# Designing an antibody Fv against bacterial pantothenate kinase

The target is a bacterial pantothenate kinase: MVLPVSHKNEIDSIALGAKQLYDLKESALIVSTGTGTACVHFDGKNGNHLGGIAVGGGMLCGLGNLLFNNGDALEIDEFAEKGDKSKIDFLIGDVVNKIGNLSPEITAANFGKAVNSESATMENVAASLCNMIGEVIGTIAYLNAFLLGVDKVYFIGRTALLKNVRGGINERLQLAGIKGQYAENCEYANALGCIEN

The starting Fv, with each chain numbered sequentially: VH: EVQLQQSGAELVKPGASVKLSCTASGFSITHHYMHWVKQRPEQGLEWIGRINAAYGTTKYDPKFQGKATITADTSSNAAYLQLSSLTSEDTAVYFCAREHFFELYWGQGTLVTVSS VL: DIVLTQSPASLAVSLGQRATISCRASESLRFLADNLLHWYQQKPGQPPKLLIYRASFLESGIPTRFSGSGSRTDFTLTINPVEADDVATYYCQQSLSVPYAFGGGTKLEIK

This is the structural model for those sequences.
């Protein structure tokens, strides 16, 4: 198992970069989205690593290469915009007789419909893949937000800027009542942090 | 703008080797398979092989194993085709192509002429 | 190895008429819900140009008089109406498995 493990200098750079980008003055949750995903608690002074997952831009590019012969994250994200994840995923509306108070568009099982390949076009698969990565990131983000008692998550890194990944992130955050912050230039926040030190 | 710029025409002697280049701009060769295709005068298209430039791994049509060697240089964003032990059967235009979602997009081609 | 059999080898069509070109694969070209069969146009002295991808999708900038159809093993390129600019050789190509294969080509002429 390969986890995105950040060195101390990287954690400090994440915290300082996000502090500058978002003008953080107190306790905050930062989620750095690159090849993998790292969660950092800014405690008002220092960054503390909360852990991470090996899900992010690296998975998107690797699976894109295997499924589409294309490892370019931006091209995959653009391709995903042409697709419909509901053709690949089981949604709540597909699996219950009555929706109750849950939206029928909420994902119940990623790739659940892919067992029947009738609708598994490359565009639809790309849409489901981007969304799945986003949902995983969004889930780990809101769980850490709950642990810290915060209602906002501050994103940095390139993966969170991918439209169809961010859509999945926000879908999960909204279910939890958590706000995601995606400031301009959040893909450059690590560089800002290195300069500050 | 995506472009593939191939090296100029080659006139070579039988038994020699030649190395052709294909320089990419507008994309990284580490994200797309790069292919080489042969076309003899008045003939159809023959797939030679491809390279995954990120890992340096190659696949060849068996007809070209031992004849063709595909390499890449990620720092110059270029793919190469080396042809060895040249004969008159190697006189052809050689195309490079990038693969985008299983589809090929072609360079302008390089003529190799093998004559004594 | 997948073999593509393209027919006819040569086709002469009057301006304004329909041209039909066939490509048959030795095995199914289906990958997921797509068919990995592409059509290229090549004019003398030029590289091939993509016309139709995944059997039926028109490449950006290609006139709508070009269309593709078929699935699995049997594919068709249709040019309707044929114009003078369409004089070229047409190739089908499979990208399902290495080695990639091209059809033998169909030379289109105006009669």
């Amino acid at each position: 198992m390969v986890l995105p493990v950040s060195h101390k200098n990287e954690i400090d750079s994440i915290a300082l970069g996000a502090k500058q980008l978002y003008d953080l003055k107190e306790s905050a949750l930062i989620v750095s989205t690159g090849t993998g995903t790292a969660c950092v608690h800014f405690d008002g002074k220092n960054g503390n690593h909360l852990g991470g997952i090996a899900v992010g831009g690296g998975m998107l590019c690797g699976l894109g290469n295997l499924l589409f012969n294309n490892g370019d994250a931006l091209e995959i994200d653009e391709f995903a915009e042409k697709g419909d994840k509901s053709k690949i995923d089981f949604l709540i509306g597909d699996v219950v007789n009555k929706i109750g108070n849950l939206s029928p568009e909420i994902t119940a099982a990623n790739f659940g419909k892919a067992v029947n390949s009738e609708s598994a076009t490359m565009e639809n698969v790309a849409a489901s893949l981007c969304n799945m990565i986003g949902e995983v990131i969004g889930t780990i983000a809101y769980l850490n937000a709950f642990l810290l008692g915060v209602d906002k998550v501050y994103f940095i890194g390139r993966t969170a800027l991918l439209k169809n990944v961010r859509g999945g992130i926000n879908e999960r955050l909204q279910l939890a009542g958590i706000k995601g912050q995606y400031a301009e230039n959040c893909e450059y926040a690590n560089a800002l942090g290195c300069i500050e030190n | 703008e995506v472009q593939l710029q191939q090296s100029g025409a080659e006139l070579v002697k039988p038994g020699a080797s030649v190395k052709l280049s294909c320089t990419a701009s507008g994309f990284s060769i580490t994200h797309h398979y790069m292919h080489w295709v042969k076309q003899r005068p008045e003939q159809g298209l023959e797939w030679i092989g491809r390279i995954n430039a990120a890992y340096g791994t190659t696949k060849y049509d068996p007809k070209f194993q031992g004849k063709a060697t595909i390499t890449a240089d990620t720092s110059s964003n270029a793919a190469y085709l080396q042809l060895s032990s040249l004969t008159s059967e190697d006189t052809a235009v050689y195309f490079c192509a990038r693969e985008h979602f299983f589809e090929l997009y072609w360079g302008q081609g390089t003529l190799v002429t093998v004559s004594s | 190895d997948i073999v593509l059999t393209q027919s006819p080898a040569s086709l002469a069509v009057s301006l304004g008429q329909r041209a039909t070109i066939s490509c048959r694969a030795s095995e199914s070209l289906r990958f997921l819900a797509d068919n990995l069969l592409h059509w290229y146009q090549q004019k003398p002295g030029q590289p091939p140009k993509l016309l139709i991808y995944r059997a039926s999708f028109l490449e950006s900038g290609i006139p709508t008089r070009f269309s593709g159809s078929g699935s699995r093993t049997d594919f068709t390129l249709t040019i309707n109406p044929v114009e003078a600019d369409d004089v070229a050789t047409y190739y089908c190509q499979q990208s399902l498995s290495v080695p990639y294969a091209f059809g033998g080509g169909t030379k289109l002429e105006i009669k």

All structures and effects described here come from a structure prediction model, and real binding may differ.

## The heavy-chain CDR3

Q: What happens with heavy F102G, in CDR-H3?

A: The candidate is predicted to bind worse than the starting design. Heavy F102 rests against target L67, F68, N69 and M122, a largely hydrophobic patch that brings together separate stretches of the sequence. Glycine has no side chain to cover it, and the model can no longer place the antibody with confidence. Lost packing is the likely cause, perhaps along with a more flexible loop. The starting sequence remains the working design.

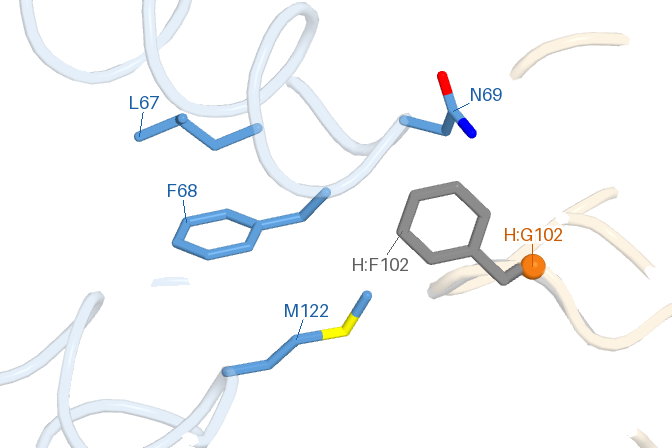
Heavy F102G beside target L67, F68, N69 and M122, with the old side chain in gray, the new one in orange and the target's residues in blue. Throughout, dashed lines are the polar contacts of just the one model drawn; only those that persist from model to model count as bonds in the text.

Q: How does heavy F102I fare at the same position?

A: It underperforms in silico, and phenylalanine stays. Isoleucine is hydrophobic, yet this complex is also too uncertain for its contacts to be read. A shorter side chain that branches near the backbone probably cannot span target L67, F68 and M122 as a flat ring does. Shape seems to matter here as well as hydrophobicity.

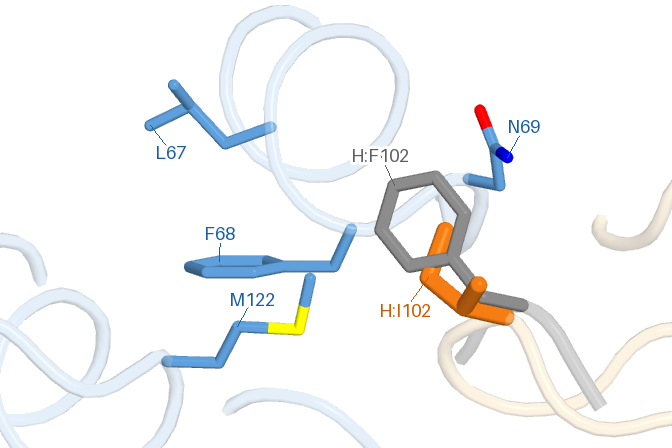
Heavy F102I with target L67, F68, N69 and M122.

Q: What about two CDR-H3 replacements together, heavy E99Q/F102M?

A: The pair is expected to hurt, so neither is kept. In the working design, heavy E99 lies against target N69 and hydrogen-bonds to it. Glutamine has a similar shape but lacks the charge, while methionine puts a flexible chain where the ring of heavy F102 sat. No reliable binding mode emerges. Either replacement could be responsible, and this candidate cannot separate them.

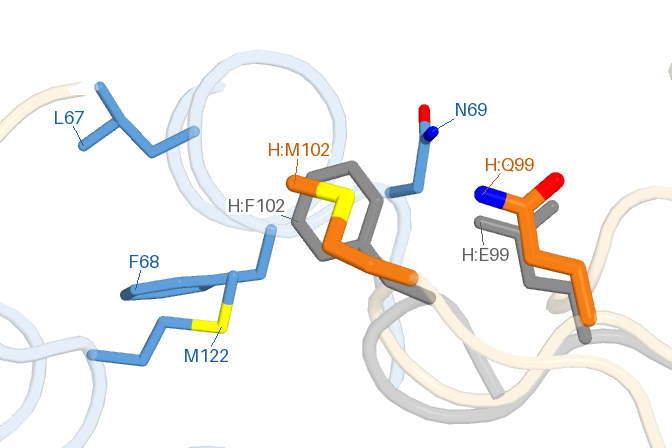
Heavy E99Q/F102M with target L67, F68, N69 and M122.

Q: What does heavy H100Y do in this loop?

A: It outperforms the working design in silico and takes its place. Histidine formed a hydrogen bond with E75, on a target helix, whereas tyrosine packs against that glutamate. Next door, heavy F101 gains contact with target I76. The larger ring may help the loop settle against the helix, enough to outweigh the lost hydrogen bond.

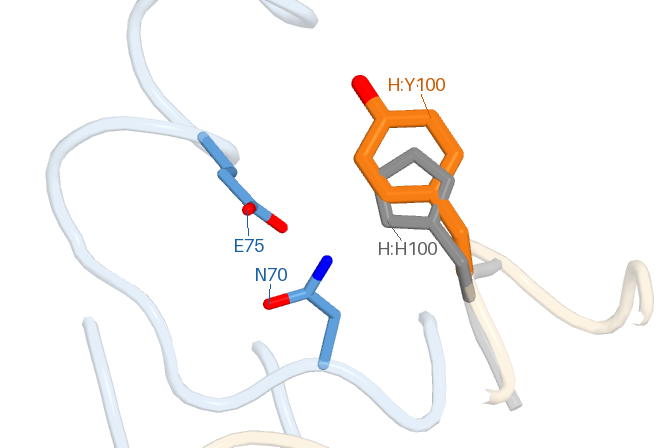
Heavy H100Y with target N70 and E75.

## The CDR1 loops and the center of the interface

Q: Turning to CDR-L1, what is the effect of light F31H?

A: This candidate is a far better predicted binder and becomes the working design. Phenylalanine only grazed target L67. Histidine hydrogen-bonds to the backbone of L67 and also packs against target M122. It keeps a flat ring but adds nitrogens that can pair with main-chain groups, which phenylalanine cannot do. That directional bond plausibly fixes the light chain in place beside the patch that heavy F102 covers.

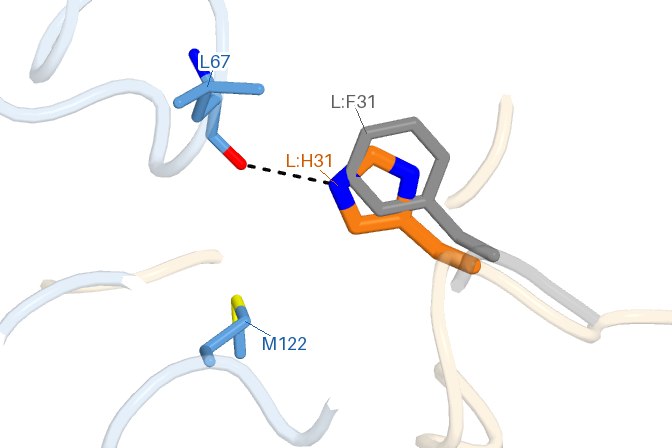
Light F31H with target L67 and M122.

Q: The heavy chain has its own position 31, in CDR-H1, so how does heavy H31L compare?

A: Predicted binding is about the same, and the working design keeps its histidine. That residue touches target G71 and D72, hydrogen-bonds to D72, and pairs its backbone with that of G71. Leucine retains only the packing on D72. The contacts do not explain why losing the rest costs so little, but they show that a hydrogen bond in a model need not be an important one.

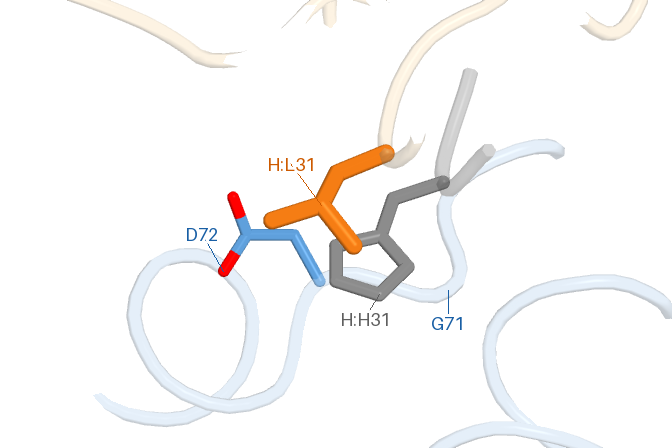
Heavy H31L with target G71 and D72.

Q: What does heavy F102G do now that heavy Y100 and light H31 are in place?

A: It is predicted to bind far worse and is not kept. This time the contacts can be read: glycine makes no lasting contact with the target, where phenylalanine met L67, F68, N69 and M122. Heavy F101 picks up contact with M122, but that evidently does not compensate. The result strengthens the inference that this patch needs a ring at heavy 102.

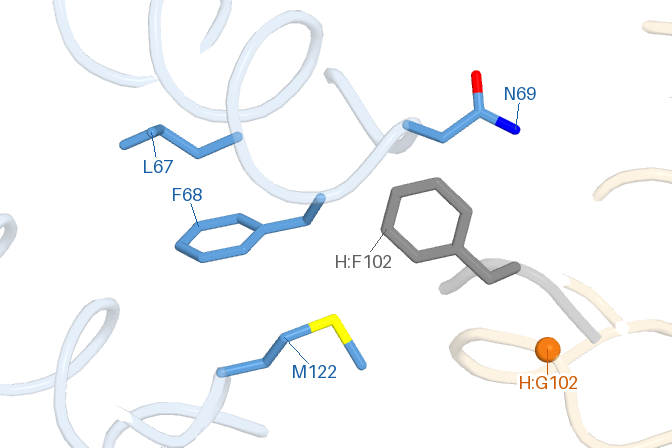
Heavy F102G with target L67, F68, N69 and M122.

Q: Back in CDR-H1, what comes of heavy H31K?

A: Lysine is expected to help, and it enters the working design. Like leucine, it gives up the contacts with target G71 and still packs against D72. Unlike leucine, it also forms a salt bridge with that aspartate. Since leucine made no real difference, the positive charge is the likeliest source of the gain, and it suits an edge of the site lined by the acidic D72 and E75.

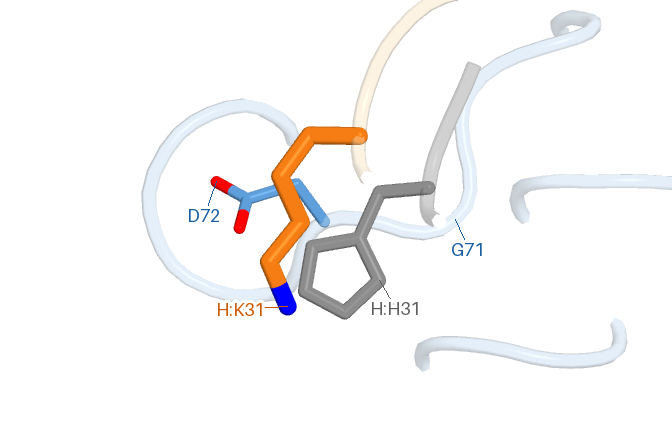
Heavy H31K with target G71 and D72.

Q: With a replacement in each CDR1, how does heavy H32F/light L36G perform?

A: The combination is predicted to bind better, and both replacements are carried forward. Heavy H32 packed against target E75 and hydrogen-bonded to it; phenylalanine keeps just the packing. Light L36 only brushed target M122, and glycine makes no persistent contact.

The neighbors shift too. Heavy K31 now lies against E75, forms a salt bridge with it and gains a backbone hydrogen bond to target N70, while heavy Y100 loses its packing on E75. Removing the histidine may free the glutamate to pair with the lysine, but neither replacement is tested alone, so the credit cannot be assigned.

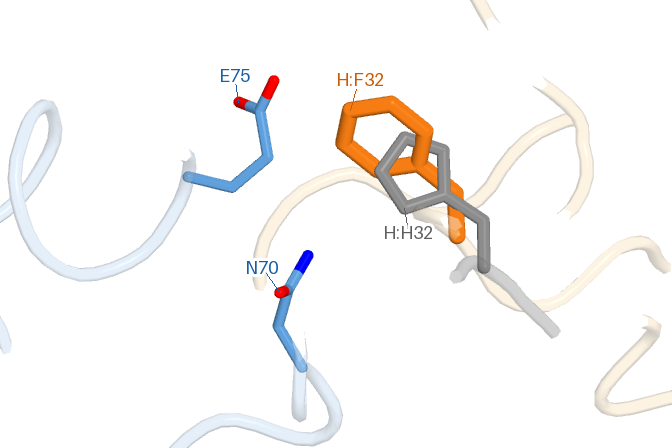
Heavy H32F, the heavy-chain replacement of the pair, with target N70 and E75.

Q: What follows from light H31I in CDR-L1?

A: It underperforms by a wide margin in silico, so histidine stays. Isoleucine has no side-chain group that could hydrogen-bond to the backbone of target L67, and the model fails to settle on a convincing complex. Both phenylalanine and isoleucine now compare poorly with histidine here. Although target M122 is close by, hydrophobic contact alone appears insufficient at this position.

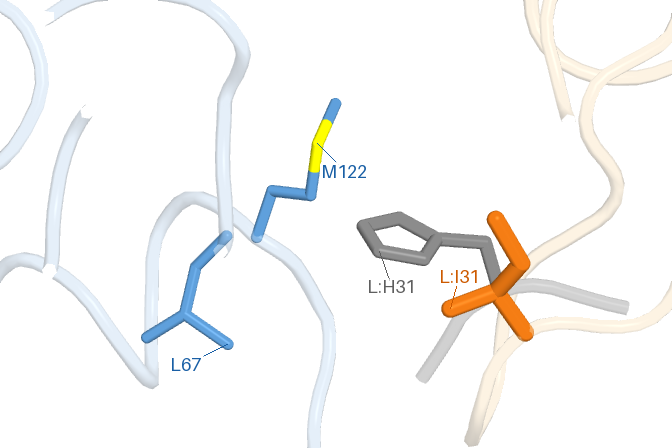
Light H31I, laid onto the working design's pose, with target L67 and M122.

## CDR-H3 along the target helix

Q: How does the design respond to heavy Y100R?

A: The candidate is a poorer predicted binder, and tyrosine is retained. In the current working design, heavy Y100 hydrogen-bonds to target K82. Arginine instead forms a salt bridge with target E75 and brings its positive charge close to K82. Meanwhile, heavy K31 loses its own salt bridge with E75, and heavy F101 loses contact with target I76. The new ion pair seems merely to displace an existing one while adding repulsion.

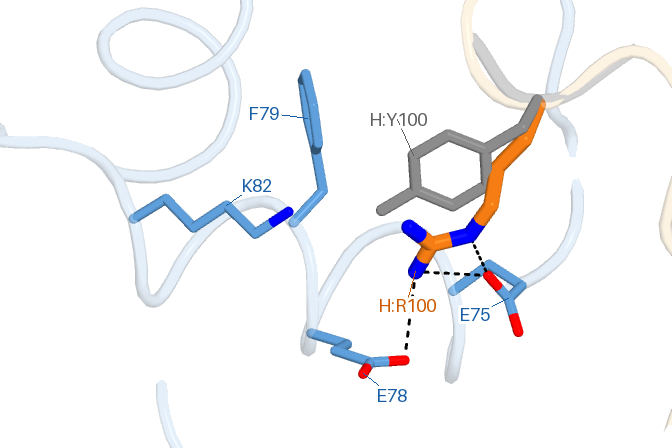
Heavy Y100R with target E75, E78, F79 and K82.

Q: One residue along, what is the result of heavy F101W?

A: Tryptophan is expected to hurt and is left out. Heavy F101 nestles among target F68, N70, E75, I76 and F79. The larger ring keeps most of these contacts but loses E75 and adds no new partner, and heavy Y100 no longer hydrogen-bonds to target K82. Phenylalanine probably fills this space well already, so extra bulk may nudge the loop out of position.

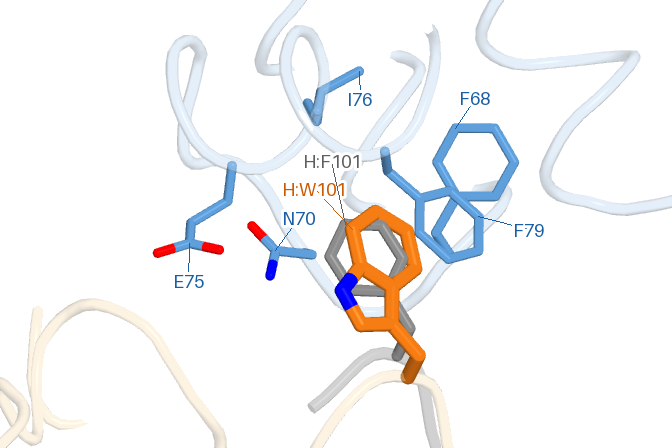
Heavy F101W with target F68, N70, E75, I76 and F79.

## CDR-L1 and the acidic edge

Q: What does reversing a charge with light D34R do?

A: It is predicted to bind far worse, and the working design is unchanged. Light D34 sits near target E123, so on charge alone arginine would look attractive. However, the aspartate also packs against target T121 and hydrogen-bonds to the backbone of M122, where a loop leads into a helix. A short carboxylate is well suited to accepting a bond from an exposed backbone NH, and arginine is not. With no dependable structure for this candidate, the loss of that bond remains an inference.

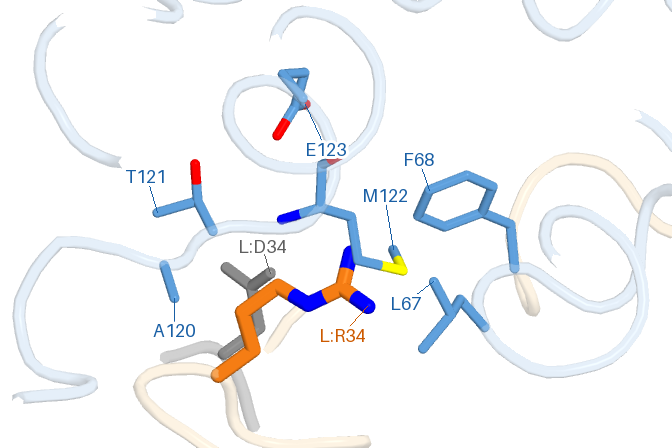
Light D34R, laid onto the working design's pose, with target L67, F68, A120, T121, M122 and E123.

Q: How does heavy K31L/light L32W, again spanning both CDR1 loops, turn out?

A: This is a much poorer predicted binder, and both replacements are dropped. Leucine at heavy 31 touches target G71 and D72 and pairs its backbone with G71, but the salt bridge to E75 and the bond to N70 are gone. Light L32 packed against target M122 and V125; tryptophan keeps those and also reaches L67 and A120.

Elsewhere, heavy R98 forms a salt bridge with E75, heavy Y100 packs on E75, and heavy F32 touches N70. Against that, hydrogen bonds vanish between heavy Y33 and target N65, heavy Y100 and target K82, and light H31 and the backbone of target L67. The tryptophan may crowd light H31, and losing the lysine may cost something too, but their shares are unknown. Added packing is no guarantee of a better design.

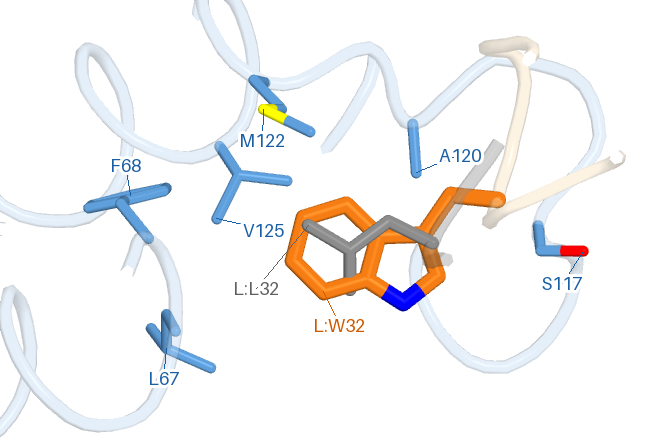
Light L32W, the light-chain replacement of the pair, with target L67, F68, S117, A120, M122 and V125.

Q: And what happens with light D34K?

A: It falls far short of the working design in silico, so aspartate remains. As with arginine, the model finds no trustworthy placement for the antibody. Both long, positive side chains lack the acceptor that presumably engages the backbone of target M122. That bond and the compact fit against T121 appear to be worth more than relieving the repulsion with E123.

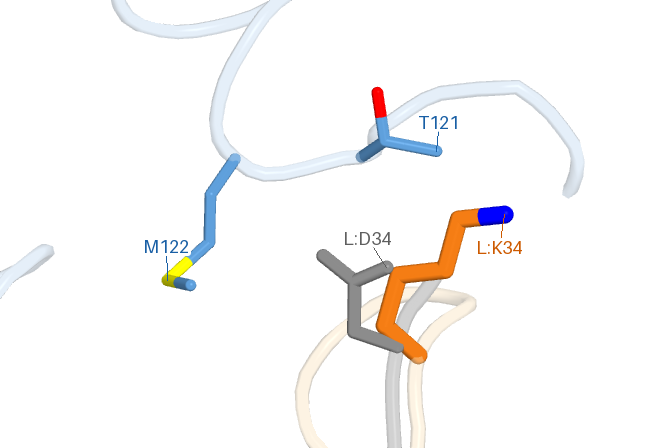
Light D34K, laid onto the working design's pose, with target T121 and M122.

## The whole interface

The best design overall carries heavy H31K/H32F/H100Y and light F31H/L36G. It is predicted to bind far better than the starting design, and its interface is modelled with confidence.

Its sequence is: VH: EVQLQQSGAELVKPGASVKLSCTASGFSITKFYMHWVKQRPEQGLEWIGRINAAYGTTKYDPKFQGKATITADTSSNAAYLQLSSLTSEDTAVYFCAREYFFELYWGQGTLVTVSS VL: DIVLTQSPASLAVSLGQRATISCRASESLRHLADNGLHWYQQKPGQPPKLLIYRASFLESGIPTRFSGSGSRTDFTLTINPVEADDVATYYCQQSLSVPYAFGGGTKLEIK

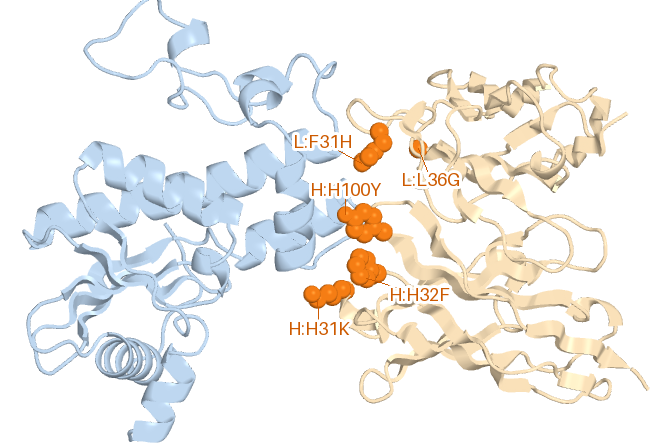
The final complex, with the target in pale blue, the binder in pale orange and the side chains that differ from the start as orange spheres.

At the center, the predictions favor phenylalanine at both heavy 101 and heavy 102, one against target F68, I76 and F79 and the other over L67, F68 and M122. On the light chain, they favor side chains that bond to the target's backbone: histidine at 31 for L67 and aspartate at 34 for M122. Along the acidic edge, they favor lysine at heavy 31 near target D72 and E75, with a neutral tyrosine at heavy 100 reaching K82.

Heavy F32 and light G36 are supported only as a pair. Other modelled contacts are not tested individually, including heavy E99 and light Y100 with target N69, light A33 with the backbone of A120, and light R54 with E123.

The predictions argue against removing the ring at heavy 102, enlarging it at heavy 101, or putting a purely hydrophobic side chain at light 31. They also disfavor positive charge at heavy 100 or light 34, where a nearby target glutamate looks inviting but the existing hydrogen bonds appear to matter more.